# Fitting a minibinder's sheet to a MoaD family protein

The starting design is an 87-residue minibinder that lays a five-stranded sheet against its target, a MoaD family protein from Vulcanisaeta.

Target sequence: MRIKVKFFGDLYELVGAFRIELETPNGLSIRDLIDLISHTFNPKFAEAVLDGDGRLRGEYVVLVNGKAIEWLNGLATKLNDNDEVVFLPPAEGG

Starting design: PIRLELVDVLGDEIDEEIERRALRFAERLLREARREGRRNAELEGPREDGIRLVAYLMPDDLDDRFVVSVVVYRGPDIKLVTYRVEE

In silico complex, binder last:
């Protein structure tokens, strides 16, 4: 399946691109996507977005088609063909 | 003259007032970045009425153009509006 991914701020710096398109196996989860991006582009990507327990750090935001994964299945959220995934760095405290 | 073309909106519907604020904010970032010759930049706006805007200017290698994305924070609700820079 084909998915689109966008990166901003420090995550843009780590990946080196605003957006990428990936060919992936069907049923890829957000957690699998984070590992794939780290392996493909920069191993520091997973370190930036995940803590030592493999949970999403702080206030990093992951959107699937505009919806935060906290309203889906979290890191276990499975992707579909033509999904768009956005990784946002934390906003300043608010 | 610089034109920003709306090319993507992620999230639920964005009201017309918020969209106008996002466009003006994106134009401001683009003007400032061009004045300084920057290829990438960001601008964080003040919190107003529980809304905060953060804009990012960056090249889009797939489109060989520049984009300005504005993230609209309103509590737990996050919208993303992306403009392509037209020349």
């Amino acid at each position: 399946m084909r998915i689109k991914v966008k990166f901003f701020g420090d995550l843009y710096e780590l990946v080196g691109a605003f957006r990428i398109e990936l060919e992936t196996p069907n049923g890829l989860s957000i957690r699998d996507l984070i590992d794939l991006i780290s392996h493909t582009f920069n191993p520091k990507f997973a370190e930036a977005v995940l803590d030592g327990d493999g949970r999403l750090r702080g206030e990093y935001v992951v959107l699937v088609n505009g919806k935060a994964i906290e309203w889906l299945n979290g890191l276990a959220t499975k992707l579909n063909d033509n999904d768009e995934v956005v990784f946002l760095p934390p906003a300043e405290g608010g | 003259p610089i034109r920003l073309e709306l090319v993507d909106v992620l999230g639920d519907e964005i009201d017309e007032e918020i969209e106008r604020r996002a466009l003006r904010f994106a134009e401001r970032l683009l003007r400032e970045a061009r004045r300084e010759g920057r290829r990438n930049a960001e601008l964080e706006g003040p919190r107003e009425d529980g809304i905060r805007l953060v804009a990012y200017l960056m090249p889009d290698d797939l489109d060989d153009r520049f984009v300005v994305s504005v993230v609209v924070y309103r509590g737990p609700d996050i919208k993303l509006v992306t403009y392509r820079v037209e020349e």

The binder's Y56, M58, S69 and L80 surround the target's F8. Toward the edges, the binder's D8 and D60 form salt bridges with target K6 and R19, and its R52 hydrogen-bonds to the backbone of E92 in the target's tail.

All structures and outcomes here are computed, with each effect coming from a comparison of predicted interfaces rather than a measurement. Each candidate is built on the running best and judged against it. Edits are always to the binder, and target residues are labelled as such.

## Across the binder's sheet

Q: M58, on strand 3, nestles among target F8, Y12 and F18, while L80, on strand 5, rests on target F8 and V86. Is M58->W + L80->K better, worse or a tie?

A: Far worse, by prediction. The candidate has no reliable placement on the target. A bulky ring may crowd the aromatic cluster, and lysine would bring a charge into a greasy patch, but their effects can't be separated here.

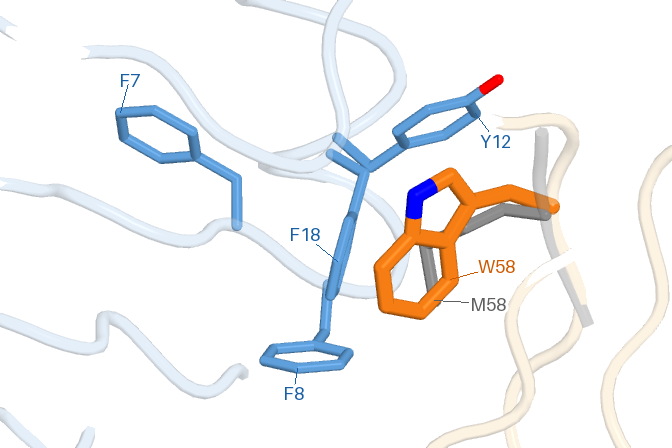
M58->W, laid onto the earlier design's pose near target F8, Y12 and F18, with the old side chain gray, the new one orange and target residues blue. Here and below, any dashes link polar atoms that lie close in one sampled model; only those that persist from model to model count as bonds in the text.

Q: D60 on strand 3 touches target F18 and pairs with target R19. On strand 4, V71 meets target L88 and Y73 meets target A91. Which binds more strongly, D60->K + V71->I + Y73->W or the running best?

A: The running best is predicted to. K60 finds no lasting partner, I71 keeps target L88, and W73 shifts to target V61. The R52 hydrogen bond and L62's contact with target R19 also go. Putting a positive charge beside an arginine is a plausible cost, though it isn't tested alone.

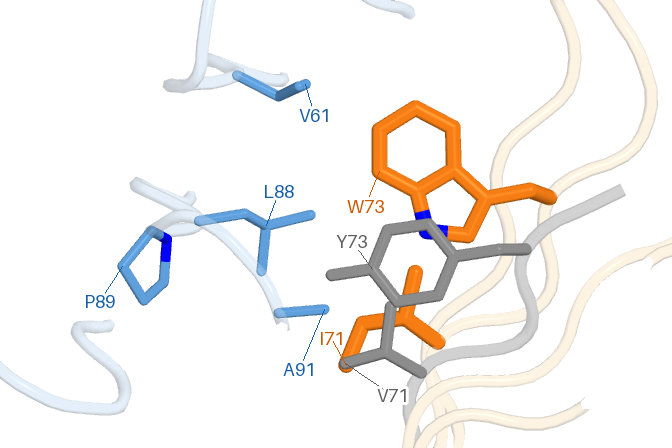
Y73->W and V71->I with target V61, L88, P89 and A91.

Q: E42, on strand 2, only grazes target G9. Does E42->H outperform the running best?

A: No, predicted performance is on par. H42 makes no persistent contact, which suggests the glutamate contributes little. The edit is not kept.

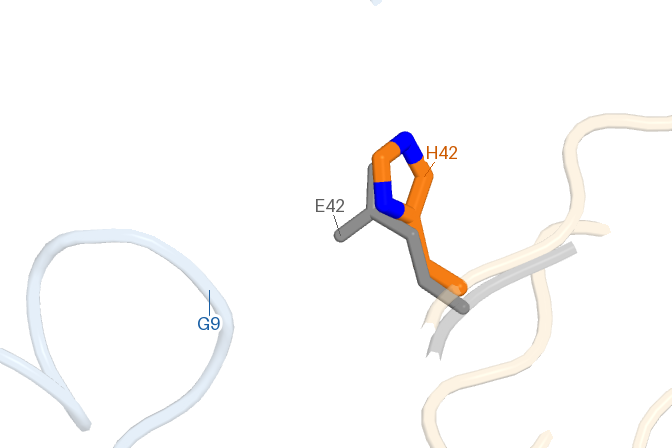
E42->H near target G9.

Q: Y56, on strand 3, lies over target F8 and G9. Better, worse or a tie for Y56->S?

A: Worse, in the model. Serine just brushes target F8. P76 picks up target W71, but R52, L62 and Y73 lose contacts. Glycine leaves the target's backbone exposed, and a flat ring probably covers it in a way serine cannot.

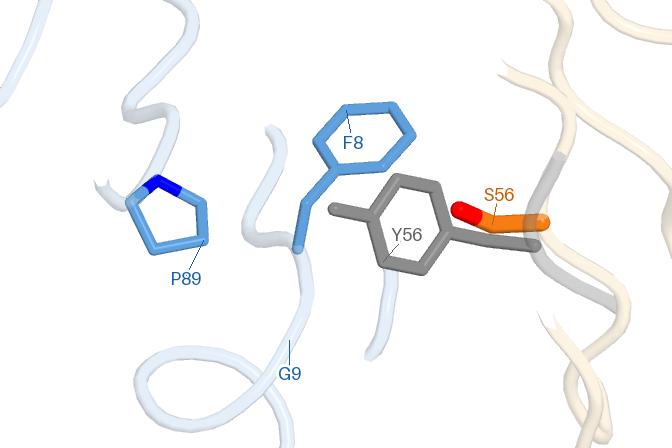
Y56->S with target F8, G9 and P89.

Q: Y83, on strand 5, has no regular contact with the target. How does Y83->F rank against the running best?

A: Their predicted binding looks equivalent, so tyrosine stays. F83 is also out of contact. The R52 hydrogen bond disappears without an evident penalty, hinting that it is dispensable.

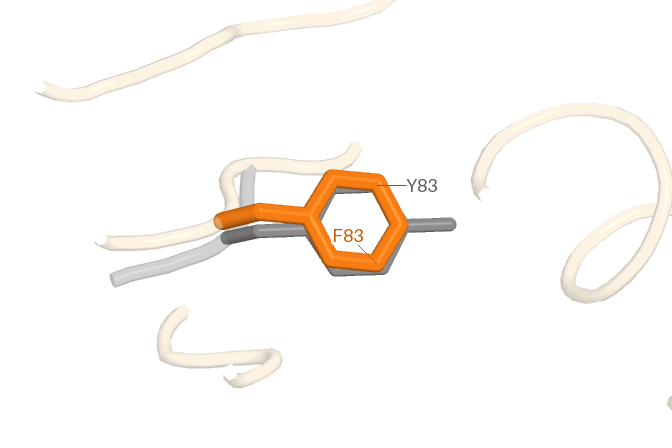
Y83->F, with no target residue close enough to draw.

Q: On strand 5, I78 leans on target V61, and L80 on target F8 and V86. Does I78->V + L80->K beat the running best?

A: No, it is predicted to fall far short, and the model cannot settle on a bound arrangement. Both candidates with this problem carry L80->K. That points toward the cost of burying a charge, although lysine never appears there alone.

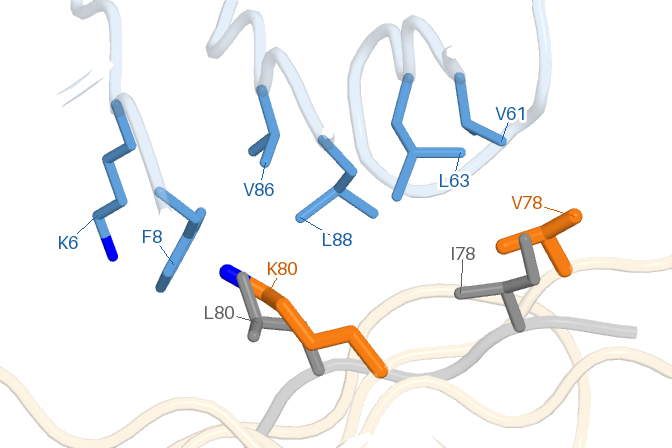
L80->K and I78->V with target K6, F8, V61, L63, V86 and L88.

## Around the target's F8 and tail

Q: S69, on strand 4, sits against target F8. Is S69->T better, worse or a tie?

A: Better, by prediction, and it becomes the running best. T69 still meets target F8, while P76 gains target W71 and Y73 lets go of target A91. Threonine suits a strand, and its extra methyl may fit more snugly against the ring.

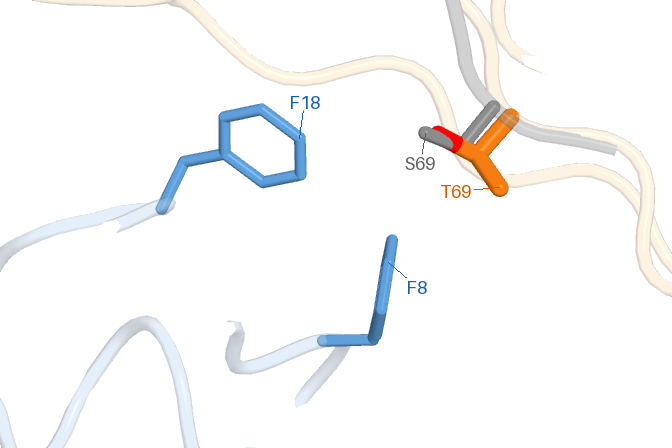
S69->T with target F8 and F18.

Q: L80 still covers target F8 and V86 from strand 5. Which is stronger, L80->H or the running best?

A: The running best, by a large predicted margin. H80 only skims target K6 and V86, and Y73's return to target A91 doesn't make up the difference. This single edit agrees with the lysine candidates: the patch appears to need a nonpolar side chain.

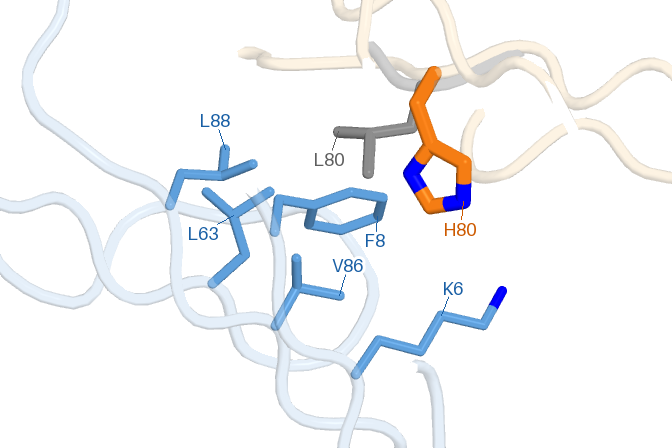
L80->H with target K6, F8, L63, V86 and L88.

Q: E44, on strand 2, lies against target E92, and the loop residue P76 touches target W71. Does E44->V + P76->R improve on the running best?

A: Yes, it is predicted to, and both edits carry forward. V44 makes only light contact with target E92, and R76 stays on target W71. Separating two acids may relieve repulsion, and arginine can lie well against a tryptophan ring. Either or both could account for the gain.

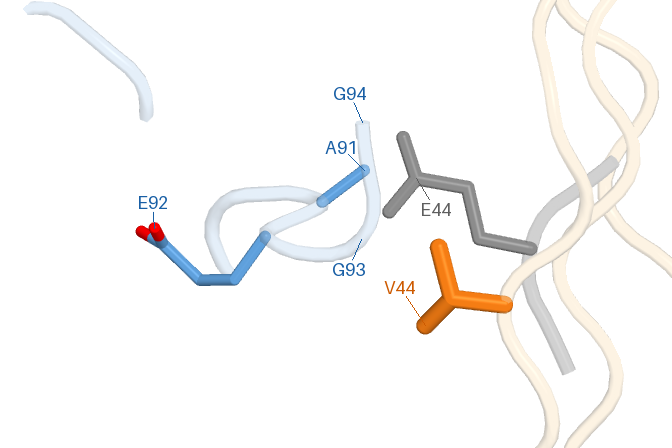
E44->V beside target A91, E92, G93 and G94.

Q: E42 on strand 2 now has no consistent partner, and Y56 on strand 3 covers target F8 and G9. Better, worse or a tie for E42->Q + Y56->H?

A: Worse, as modelled. Q42 brushes target A91 and E92, while H56 keeps target F8 but loses target G9. Since the earlier edit at 42 made little difference, the smaller, more polar ring at 56 is the likelier cause.

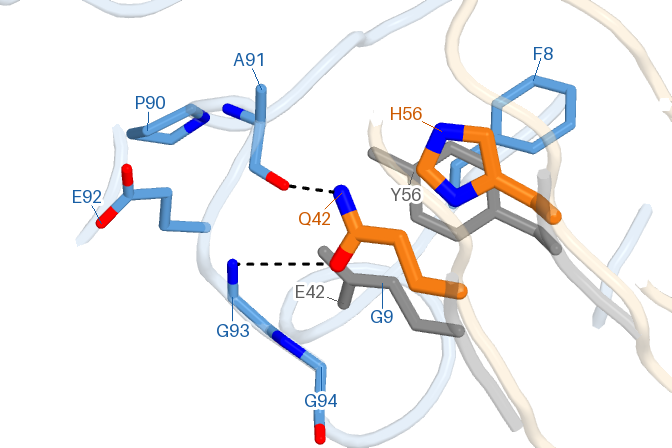
Y56->H and E42->Q with target F8, G9, A91 and E92.

## Strand 3 and the sheet's edges

Q: P59, on strand 3, rests against target Y12. How does P59->Y rank against the running best?

A: The candidate appears stronger in the prediction and takes over as the running best. Y59 hydrogen-bonds to target Y12 through its backbone. Proline lacks a backbone NH and fits strands poorly, so the benefit may come more from replacing it than from adding a tyrosine ring.

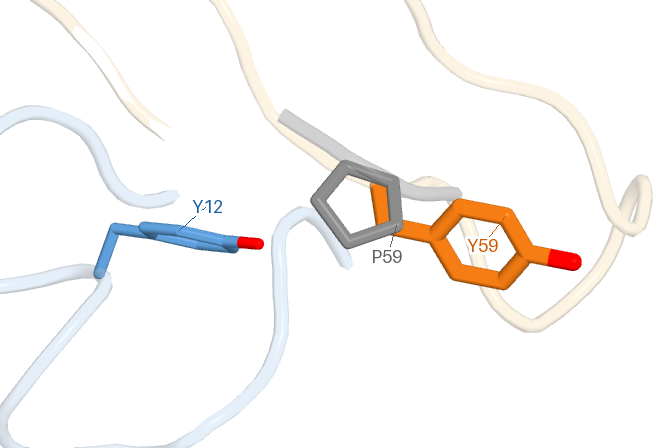
P59->Y beside target Y12.

Q: L6, on strand 1, doesn't engage the target. Does L6->E outperform the running best?

A: No, the two are predicted to be about level, and leucine stays. E6 doesn't engage it either, so the new charge probably has little to act on.

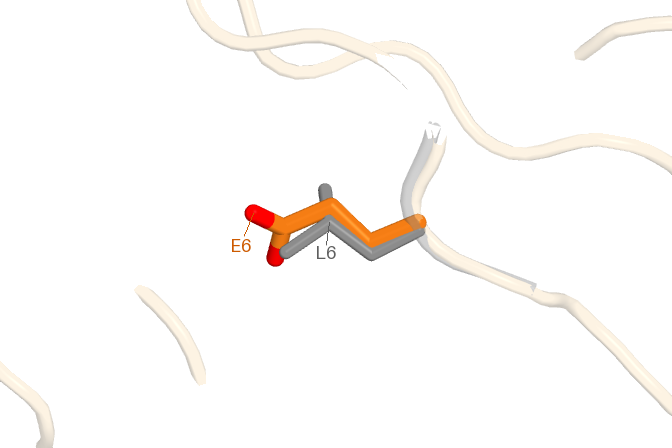
L6->E, with no target residue within drawing range.

Q: Y56, on strand 3, now spans target F8, G9 and P89. Is Y56->M better, worse or a tie?

A: Far worse, by prediction. M56 holds only target F8. Elsewhere, L10 gains target V86 and I78 loses target L63. As with serine and histidine, coverage of target G9 goes, suggesting that a broad ring matters more than greasiness alone.

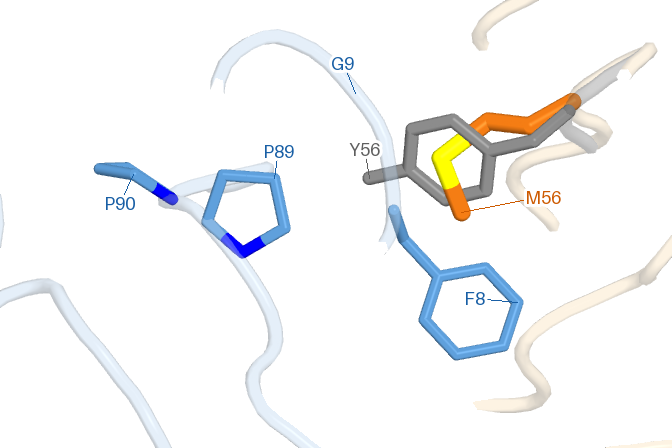
Y56->M with target F8, G9, P89 and P90.

Q: D8 on strand 1 pairs with target K6, though it also sits near the acidic target E84. R76 in its loop lies on target W71, and I78 on strand 5 touches target V61 and L63. Which is stronger, D8->S + R76->L + I78->V or the running best?

A: The running best has the stronger predicted binding. S8 gives up the salt bridge, L76 stays on target W71, and V78 keeps only target L63. N40 gains a hydrogen bond to target Y12, but L80 loses target L88. The missing charge pair and thinner packing may both contribute.

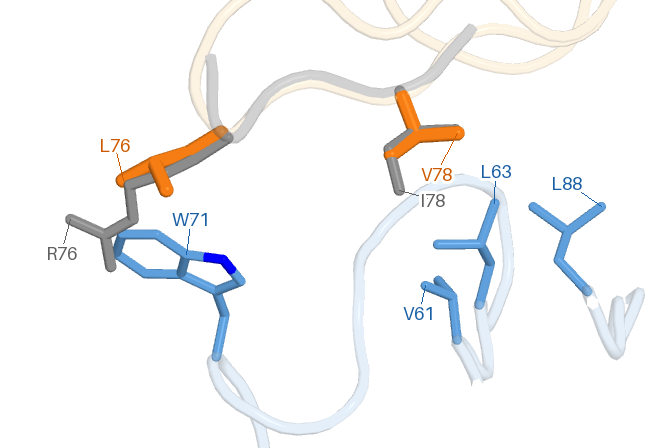
I78->V and R76->L with target V61, L63, W71 and L88.

## The rim by the target's Y12 and the neighboring strands

Q: The loop residue N40 touches target Y12, while P1 at the chain's start and L57 on strand 3 make no lasting contact. Does P1->G + N40->H + L57->Y beat the running best?

A: Yes, in the model, and all three edits carry forward. H40 reaches both Y12 and E13 on the target's helix, while G1 and Y57 remain out of contact. The wider coverage could explain the gain, but so could indirect effects on the binder's fold.

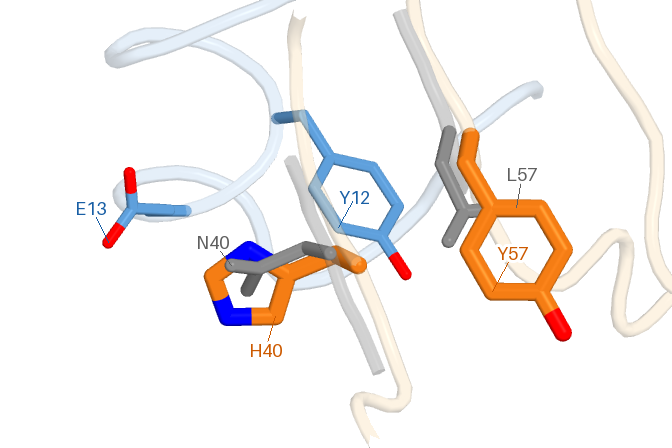
N40->H and L57->Y with target Y12 and E13.

Q: H40 now lies against target Y12 and E13 from its loop. Better, worse or a tie for H40->I?

A: A predicted tie, so histidine stays. I40 touches the same residues, suggesting that covering this spot matters more than histidine's particular chemistry.

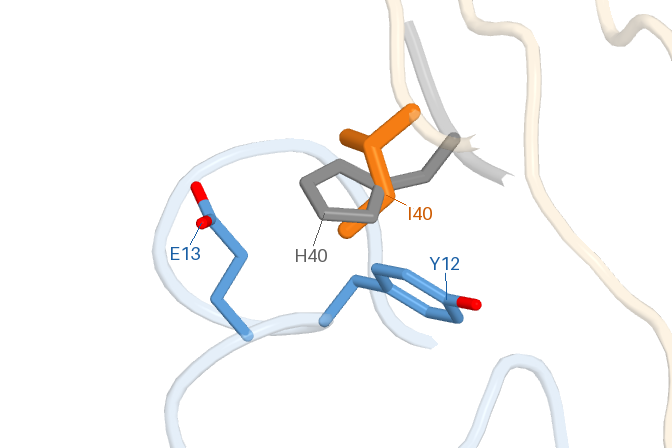
H40->I with target Y12 and E13.

Q: L10 on strand 1 rests on target G66, and V67 on strand 4 meets target F18. How does L10->R + V67->L rank against the running best?

A: The running best is expected to bind more strongly. R10 forms a salt bridge with target E84 and L67 keeps target F18, but D8 loses its bridge to target K6 and L80 loses target L88. The new charge pair may come at the expense of the existing fit, though the leucine could also be responsible.

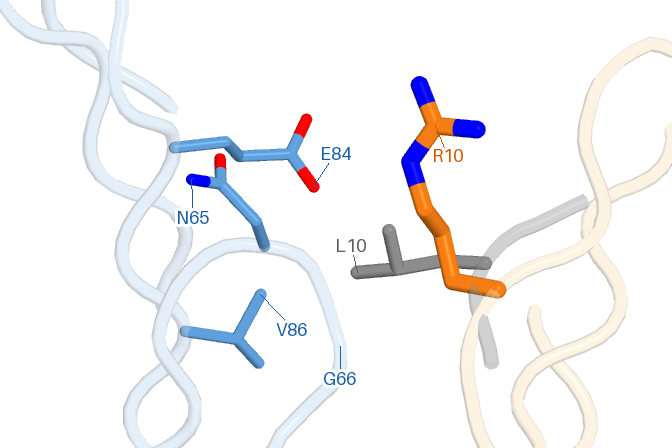
L10->R with target N65, G66, E84 and V86.

Q: H40 in its loop touches target Y12 and E13, Y56 on strand 3 covers target F8, G9 and P89, and T69 on strand 4 meets target F8. Does H40->E + Y56->F + T69->S outperform the running best?

A: No, it is predicted to underperform. All three positions keep their partners, but E40 puts a negative charge beside target E13, and L80 loses target L88. Repulsion and the reversal of the helpful S69->T are both plausible costs. Whether phenylalanine alone would serve at 56 remains open.

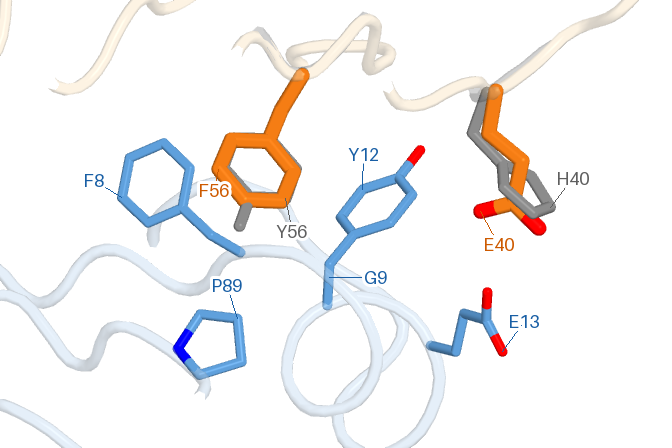
Y56->F and H40->E with target F8, G9, Y12, E13 and P89.

## What this target wants

The overall best carries P1->G + N40->H + E44->V + L57->Y + P59->Y + S69->T + P76->R. Its interface is confidently modelled, and its predicted binding is far better than that of the starting design.

Final design: GIRLELVDVLGDEIDEEIERRALRFAERLLREARREGRRHAELVGPREDGIRLVAYYMYDDLDDRFVVTVVVYRGRDIKLVTYRVEE

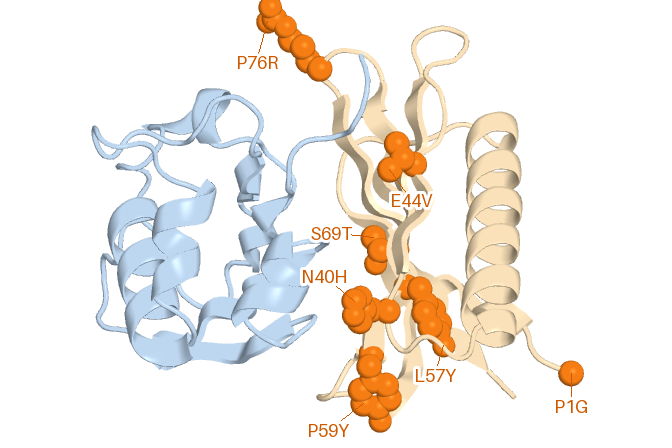
The whole final complex, with the target pale blue, the binder pale orange and the side chains that differ from the start shown as orange spheres.

The predictions favor a close, largely nonpolar fit around the target's F8. On the binder, that means leucine at 80, a broad tyrosine ring at 56 reaching target G9 and P89, and threonine over serine at 69. M58, V67, V71 and I78 extend this surface, though none is edited alone.

At the rim, they favor tyrosine over proline at 59, with its backbone hydrogen bond to target Y12, and accept histidine or isoleucine at 40. Valine at 44 and arginine at 76 help as a pair. The best design also keeps D8 and D60 opposite target K6 and R19, and candidates that break either bridge fare worse, always with other edits present.

The clearest things to avoid are polar or charged side chains at 80 and the loss of the broad ring at 56. More tentatively, the predictions discourage like charges beside target E13, R19 and E92. The single edits at binder positions 6, 42 and 83 make little predicted difference.